# Nanobody substitutions against a Benincaseae reverse transcriptase

The starting design was a 113-residue nanobody directed at a reverse transcriptase from Benincaseae, possibly just one domain of it. All structures and binding changes described here were computed from modelled interfaces rather than measured.

Target sequence: MSCVVQSSLVIEIVRRQSEDINLQKKLEKSKKGLEVEFELRTDRAIVKQGRLCVSNISKLKNAILEEAHSATYTMHPGSTKMYRTLKKTYWWSGMKREIAEYVDRCLICQ

Starting nanobody: QVQLQESGGGLVQAGGSLRLSCAASGNIRKKDVKGWYRQAPGKEREFVAAILGRELTLYADSVKGRFTISRDNAKNTVYLQMNSLKPEDTAVYYCASVTLTYWGQGTQVTVSS

Here is the predicted structure of the unmutated complex.
């Protein structure tokens, strides 16, 4: 029987979108044809070309990065592979750079 | 094999408290995010609380201010402290990995008025 619940991470991402004034403005512009990249899914998630938009909240982005880093630790990924994996699902401005910085900090701060 | 095992459920009077535990065993990493979900009779399973990463705790609106999730990484155990319990909190409580791949068998919480 398939599970009908969403992961806690997705739940929080969508909840934060409803409070994200800048993202809501981008969605409104897309509805008017001024920006055509943002859509609202049937589960009320805002996506950019199918990728789940993540609000600019450090704790939330860090949680996503920590989960991905944990999952990829045993597969020896650099920042490029981590970005390829995450970009299939998530979007936020500056994502590639922030992933590279995260990988650099993790190695230094261990 | 990964196993999640809940404990700490029981019968409690309204206004009372319970502390649930979720112990993880097998090849689950200490930092794997764990969440609590619940299912009341005749209802769908719903989110309760989770710890995501190092800094982020999440709560359903219905339990904010009453429930507290915490973690003991040395014991690979996640806790749910449940205060000010209401009859509406009556359900089977499950812990689950963040990906919902692994679930415990559930522990019954019954809150009498």
């Amino acid at each position: 029987m398939s599970c009908v619940v969403q992961s806690s991470l997705v739940i929080e991402i969508v909840r934060r979108q409803s409070e994200d004034i800048n993202l809501q403005k981008k969605l409104e512009k897309s509805k008017k044809g001024l920006e055509v990249e943002f859509e609202l899914r049937t589960d009320r998630a805002i996506v950019k070309q199918g990728r789940l938009c993540v609000s600019n909240i450090s704790k939330l982005k860090n949680a996503i990065l920590e989960e991905a880093h944990s999952a990829t630790y045993t597969m020896h990924p650099g920042s490029t592979k981590m970005y390829r994996t995450l970009k299939k699902t998530y979007w936020w401005s500056g994502m590639k750079r922030e992933i590279a910085e995260y990988v650099d900090r993790c190695l230094i701060c261990q | 094999q990964v196993q999640l095992q809940e404990s700490g459920g029981g019968l409690v009077q309204a206004g009372g408290s319970l502390r649930l535990s979720c112990a993880a065993s097998g090849n689950i990493r200490k930092k794997d995010v764990k969440g609590w979900y619940r299912q009341a009779p005749g209802k769908e399973r719903e989110f309760v609380a989770a710890i995501l990463g190092r800094e982020l705790t999440l709560y359903a609106d219905s339990v904010k201010g009453r429930f507290t999730i915490s973690r003991d990484n040395a014991k690979n155990t996640v806790y749910l402290q449940m205060n000010s319990l209401k009859p509406e909190d009556t359900a089977v409580y499950y812990c689950a990995s963040v990906t919902l791949t692994y679930w415990g068998q559930g522990t019954q919480v019954t809150v009498s008025s």

Residues are numbered sequentially along each chain, without an antibody scheme. The binder's framework residues Y37, R45 and F47, together with L100 of CDR3, lay against the target's N-terminal stretch from V5 to I11. In CDR2, L52 touched target S8 and L9, while R54, E55 and L56 met the helix carrying K59, L60 and E66. In CDR1, R29 hydrogen-bonded to the backbone of target S70, and D32 sat near the similarly charged target E67.

Each variant was built on, and compared with, the best design up to that point, called the template.

## 1. Position 56

Changing L to T at position 56 was predicted to be harmful. This CDR2 leucine had rested against target L60, and the variant had no reliable pose. A smaller, more polar threonine probably covered that hydrophobic spot less well.

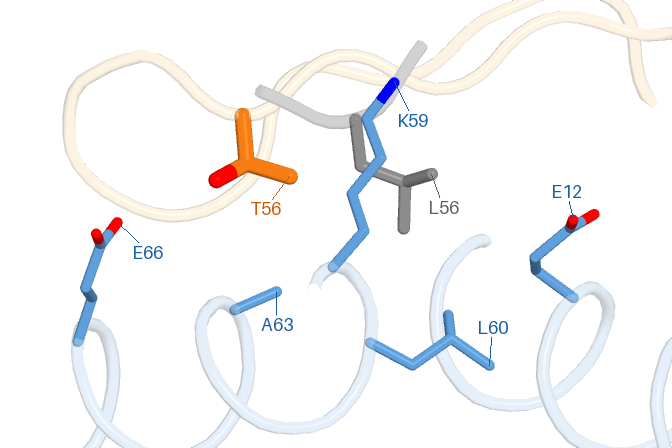
L to T at position 56 near target K59, L60 and A63, with the old side chain gray, the new one orange and target residues blue. These views use one predicted model apiece and draw its polar contacts as dashes; the text follows the consensus of the predictions, so the two can differ.

## 2. Position 52

The substitution of L to F at position 52 scored below the template. Leucine had fitted against target S8 and L9, whereas phenylalanine left the binder's placement uncertain. Both are hydrophobic, so the ring's bulk or shape may have been the obstacle.

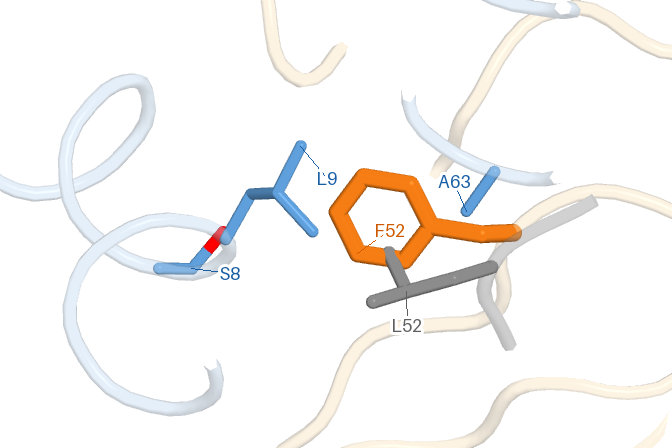
L to F at position 52, with target S8, L9 and A63.

## 3. Positions 29, 30 and 56

Together, R to N at position 29, K to S at position 30 and L to T at position 56 were predicted to destabilize the complex. R29 had contacted target S70 and L56 target L60, while K30 had no consistent partner. No dependable pose emerged. T56 had been unfavorable alone, so the result said little about the CDR1 substitutions.

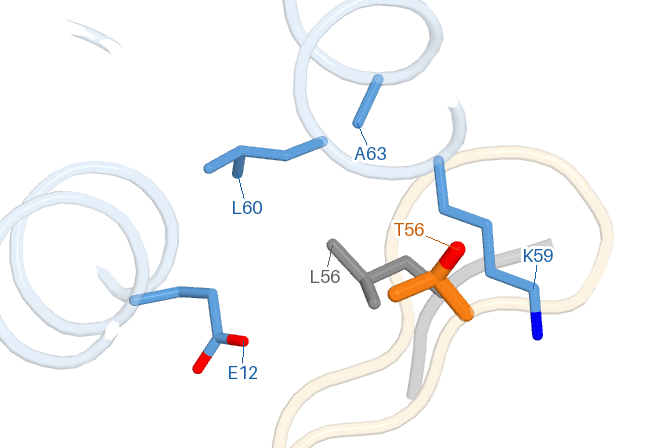
L to T at position 56 near target K59 and L60, with the variant overlaid on the earlier pose.

## 4. Position 98

V to I at position 98 was predicted to be harmless but no help, leaving the template unchanged. The CDR3 valine had only grazed target S7, S8 and E67, and the larger isoleucine reached L9. However, binder R29 lost its hydrogen bond to S70 and binder L58 its contact with S8, perhaps cancelling the gain.

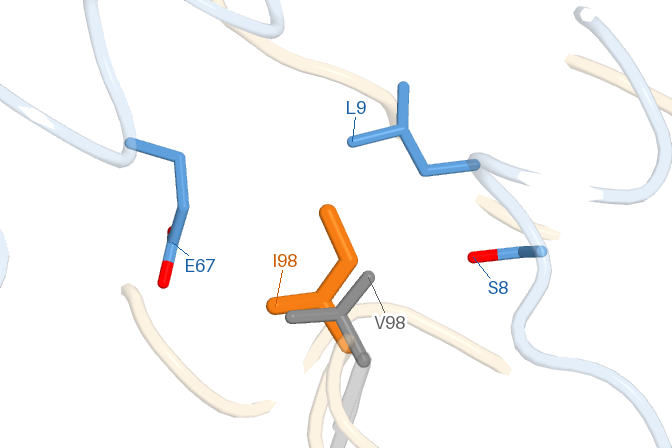
V to I at position 98, with target S8, L9 and E67.

## 5. Position 56

With L to F at position 56, the design scored below the template. Leucine's contact with target L60 gave way to an unresolved pose, suggesting that hydrophobicity alone was insufficient here.

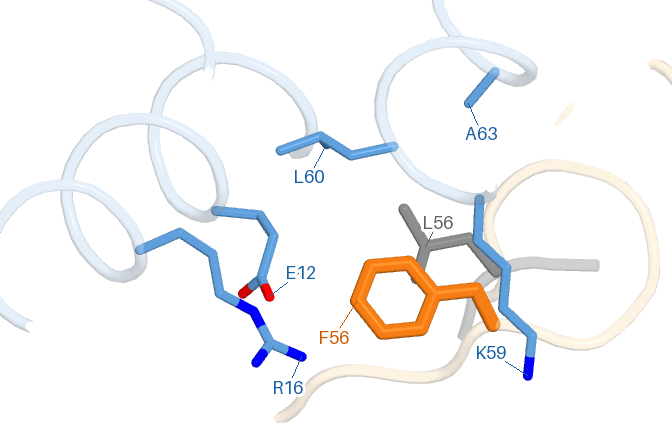
L to F at position 56 among target E12, R16, K59, L60 and A63.

## 6. Position 50

A to T at position 50 was predicted to be harmful. The CDR2 alanine had just brushed target S8, and the variant could not be placed with confidence. There may have been little room for a branched side chain.

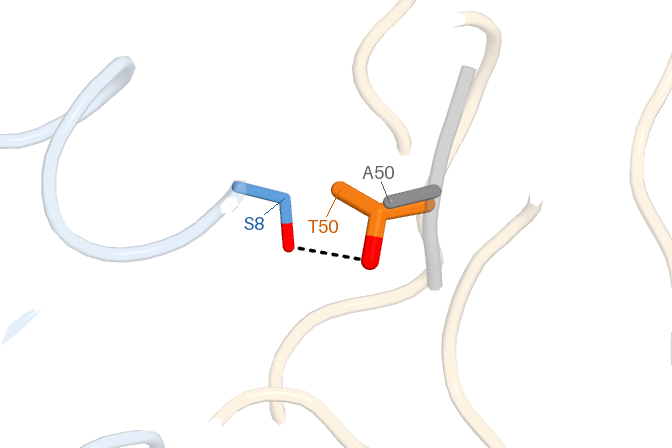
A to T at position 50 beside target S8.

## 7. Positions 29, 52 and 98

Combining R to N at position 29, L to I at position 52 and V to E at position 98 was predicted to stabilize the complex, and this variant became the template.

Where valine had made only glancing contact, E98 hydrogen-bonded to target S7, S8 and the backbone of L9. A carboxylate suits such a cluster of hydroxyl and amide donors. I52 kept leucine's contacts and added target A63, while N29 gave up arginine's bond to S70 and only skimmed T72. Elsewhere, binder K34 formed a salt bridge with target E67, and binder L56 met A63. No single substitution could be credited.

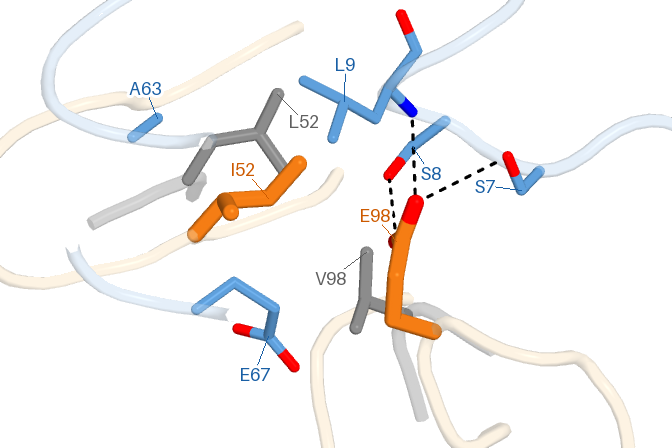
L to I at position 52 and V to E at position 98, with target S7, S8, L9, A63 and E67.

## 8. Position 56

On the new template, L to T at position 56 was predicted to be strongly harmful. Leucine now leaned on target A63, and threonine again yielded no trustworthy pose, consistent with a need for nonpolar coverage of this helix.

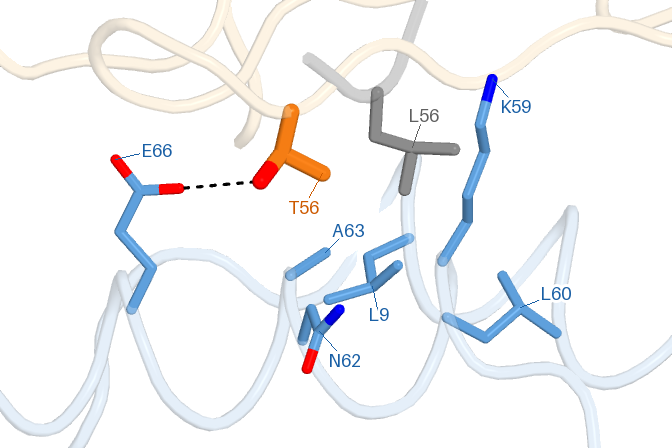
L to T at position 56, with target K59, L60 and A63.

## 9. Positions 54, 56 and 98

A variant carrying R to K at position 54, L to M at position 56 and E to N at position 98 scored below the template. The original residues had supplied a backbone hydrogen bond to target E66, packing against A63 and the bonds to S7 through L9, respectively. Shorter, neutral asparagine might not sustain that network, but the uncertain pose and simultaneous changes left the cause open.

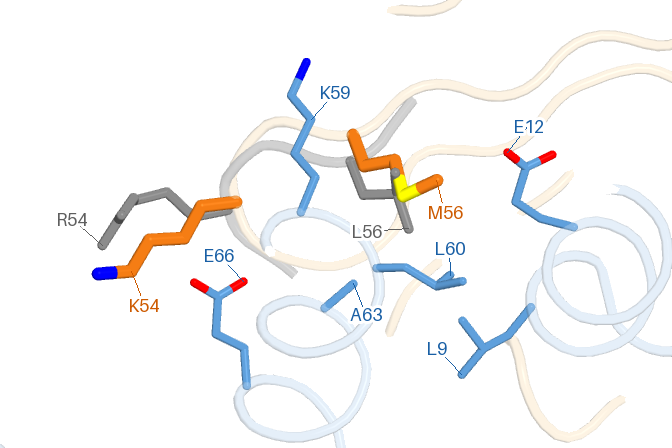
R to K at position 54 and L to M at position 56, with target L60, A63 and E66.

## 10. Position 56

L to I at position 56 scored about level with the template and was not kept. Isoleucine touched target E12, K59 and L60 instead of A63. Binder I52 and L58 each gained a contact, but L58 left target S8, and the K34 salt bridge and R54 hydrogen bond disappeared. An aliphatic residue of leucine's size therefore seemed acceptable.

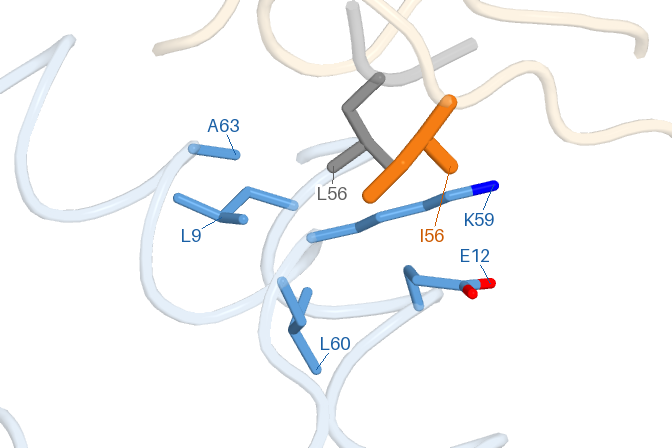
L to I at position 56, with target E12, K59, L60 and A63.

## 11. Position 33

Changing V to G at position 33 was predicted to be helpful and was carried forward. Valine had lacked a regular partner, whereas the glycine backbone hydrogen-bonded to target E67. Removing the side chain plausibly let CDR1 approach the helix. Binder N29 also bonded to the backbone of S70, and E98 packed against L9 and E67, although K34 lost its salt bridge.

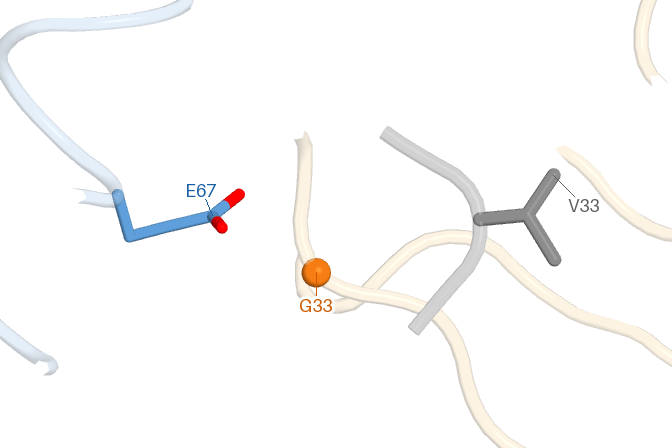
V to G at position 33 near target E67, with the old binder overlaid on the new pose.

## 12. Positions 30, 52 and 56

K to S at position 30, I to F at position 52 and L to T at position 56 together scored far below the template. K30 had no lasting contact, but I52 and L56 had both covered target A63, and I52 also L9. No convincing pose remained. Phenylalanine and threonine had each been unfavorable at these positions, making them the likelier causes.

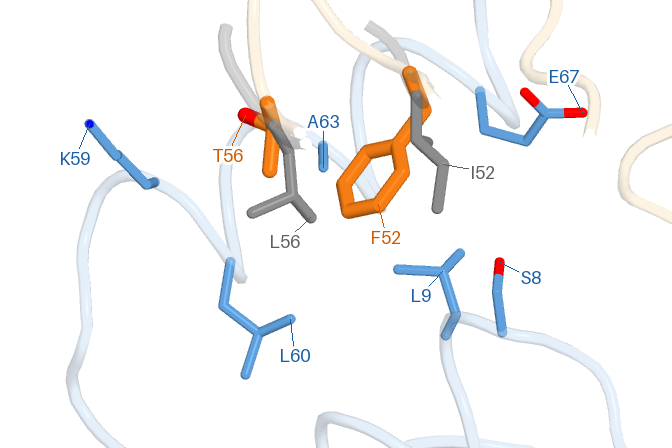
I to F at position 52 and L to T at position 56 near target L9 and A63, with the variant overlaid on the earlier pose.

## 13. Position 53

G to T at position 53 was predicted to destabilize the complex greatly. Glycine had lightly touched target E66, and the variant's position was poorly defined. Threonine may have crowded the helix or disfavored a CDR2 turn that glycine allowed.

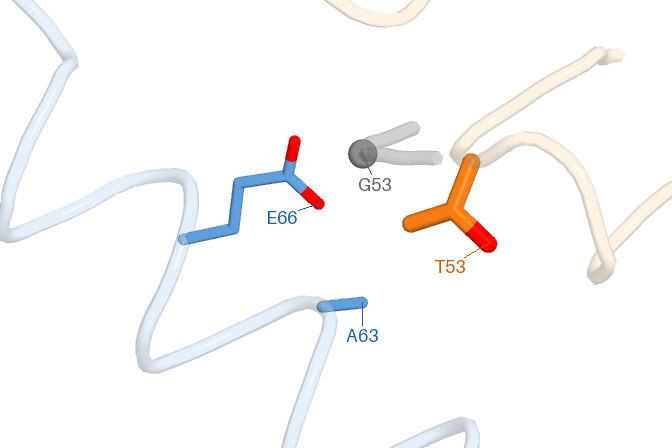
G to T at position 53, with target A63 and E66.

## 14. Position 59

The substitution of Y to G at position 59 scored below the template. Neither residue consistently touched the target, so contacts did not explain the result. The tyrosine may have supported the binder's own fold around CDR2.

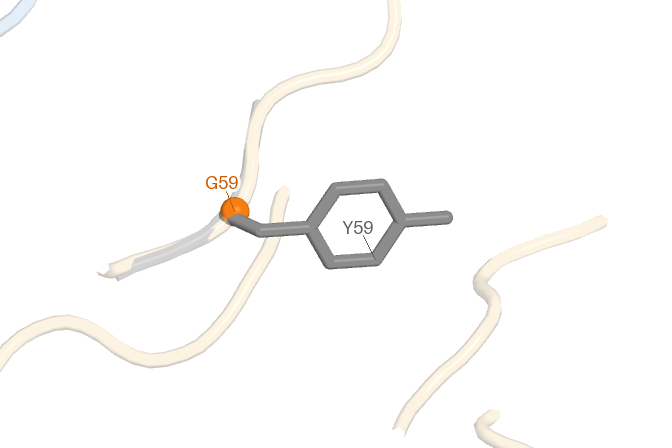
Y to G at position 59, with no target residue close enough to draw.

## 15. Position 33

G to S at position 33 was predicted to be very harmful. Glycine's backbone had bonded to target E67, while serine gave no reliable pose. With valine also inferior, even a small side chain appeared to hinder this close approach.

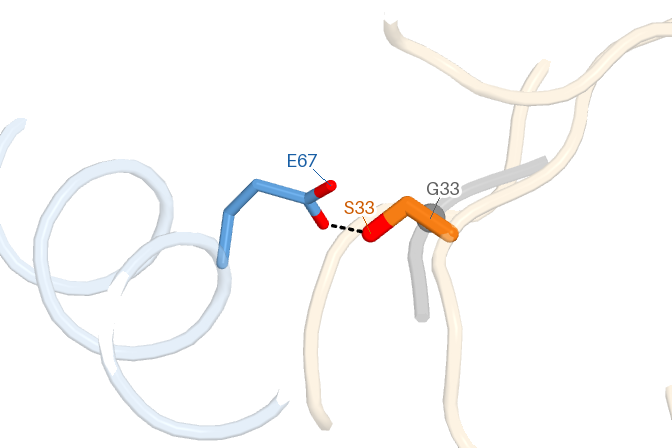
G to S at position 33 beside target E67.

## 16. Position 52

On its own, I to F at position 52 scored far below the template. Isoleucine had spanned target L9 and A63, and the variant lacked a credible pose. The gap between those helices seemed ill suited to a rigid ring.

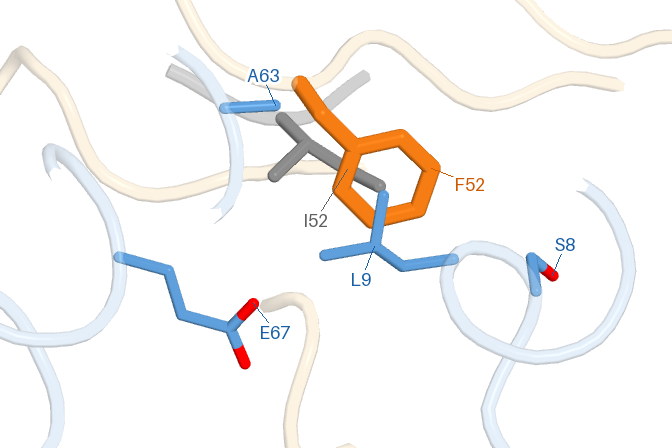
I to F at position 52, with target S8, L9, A63 and E67.

## 17. Position 56

In the template containing G33, L to T at position 56 was predicted to destabilize the complex severely. Leucine had packed against target A63, and threonine once more left the placement unresolved. The added CDR1 bonds apparently could not compensate.

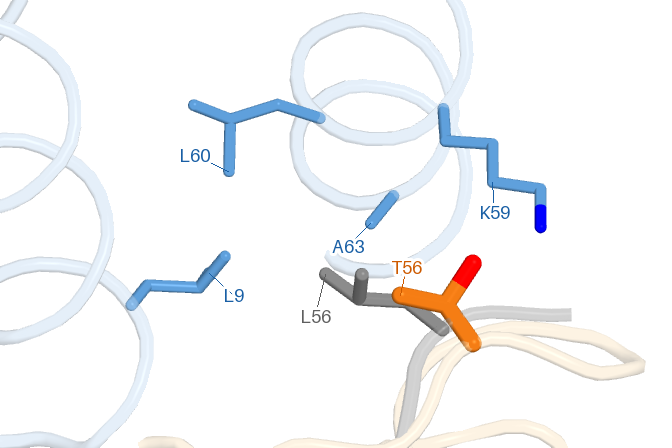
L to T at position 56 near target L60 and A63, with the variant overlaid on the earlier pose.

## 18. Position 32

With D to G at position 32, the variant scored above the template and replaced it. Aspartate had placed a negative charge near target E67, so glycine, which only grazed E67 and S70, probably relieved repulsion. Binder N29 gained a hydrogen bond to S70, and binder K64 no longer sat near the positively charged target R15.

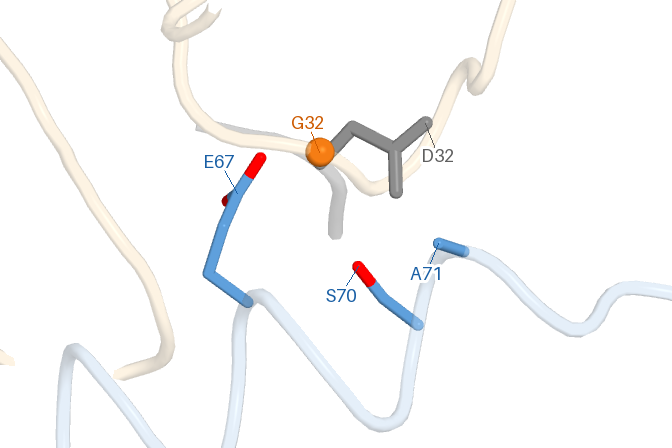
D to G at position 32, with target E67, S70 and A71.

## 19. Position 52

I to Y at position 52 was predicted to be highly harmful. Unlike isoleucine, tyrosine missed target A63, instead packing against S8 and L9 and hydrogen-bonding to S8 and the L9 backbone. Binder E98 lost those same two bonds, suggesting that the bulky ring had displaced it. Binder F47 also lost target I11, and a new backbone bond from binder I28 to target T72 did not offset these losses.

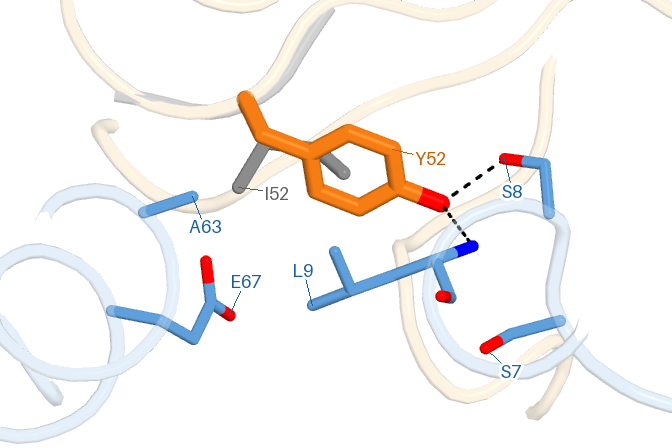
I to Y at position 52, with target S7, S8, L9 and A63.

## The best design

Variant 18 was the best overall and scored far above the start, with a moderately confident predicted interface. It carried N29, G32, G33, I52 and E98.

Final nanobody: QVQLQESGGGLVQAGGSLRLSCAASGNINKKGGKGWYRQAPGKEREFVAAIIGRELTLYADSVKGRFTISRDNAKNTVYLQMNSLKPEDTAVYYCASETLTYWGQGTQVTVSS

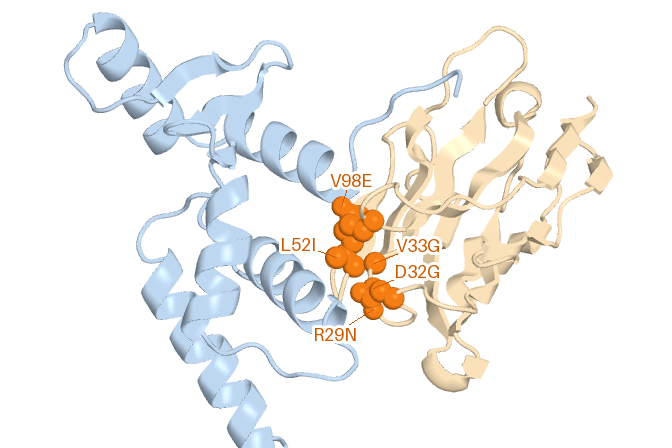
The final complex, with the target pale blue, the binder pale orange and side chains differing from the start as orange spheres.

## What the target wants

The predictions favored a hydrophobic surface over the target's N-terminal stretch. Binder Y37, R45, L100 and W103 surrounded V5, F47 covered S8 and I11, and L58 met S8 and E12, though none of these binder residues was varied. CDR2 did best with medium-sized aliphatic side chains: isoleucine at position 52 against target L9 and A63, and leucine or isoleucine at position 56.

The favored polar contacts ran from binder E98 to target S7 through L9, from N29 to S70, and from the backbones of G33 and R54 to E67 and E66, respectively. N29, I52 and E98 arrived together, so their individual worth remained uncertain. Glycine was preferred at positions 32, 33 and 53, all close to the target's acidic helix.

The predictions argued against aromatic rings at positions 52 and 56, threonine at 50 or 56, aspartate at 32 beside target E67, and removing the binder's Y59 side chain.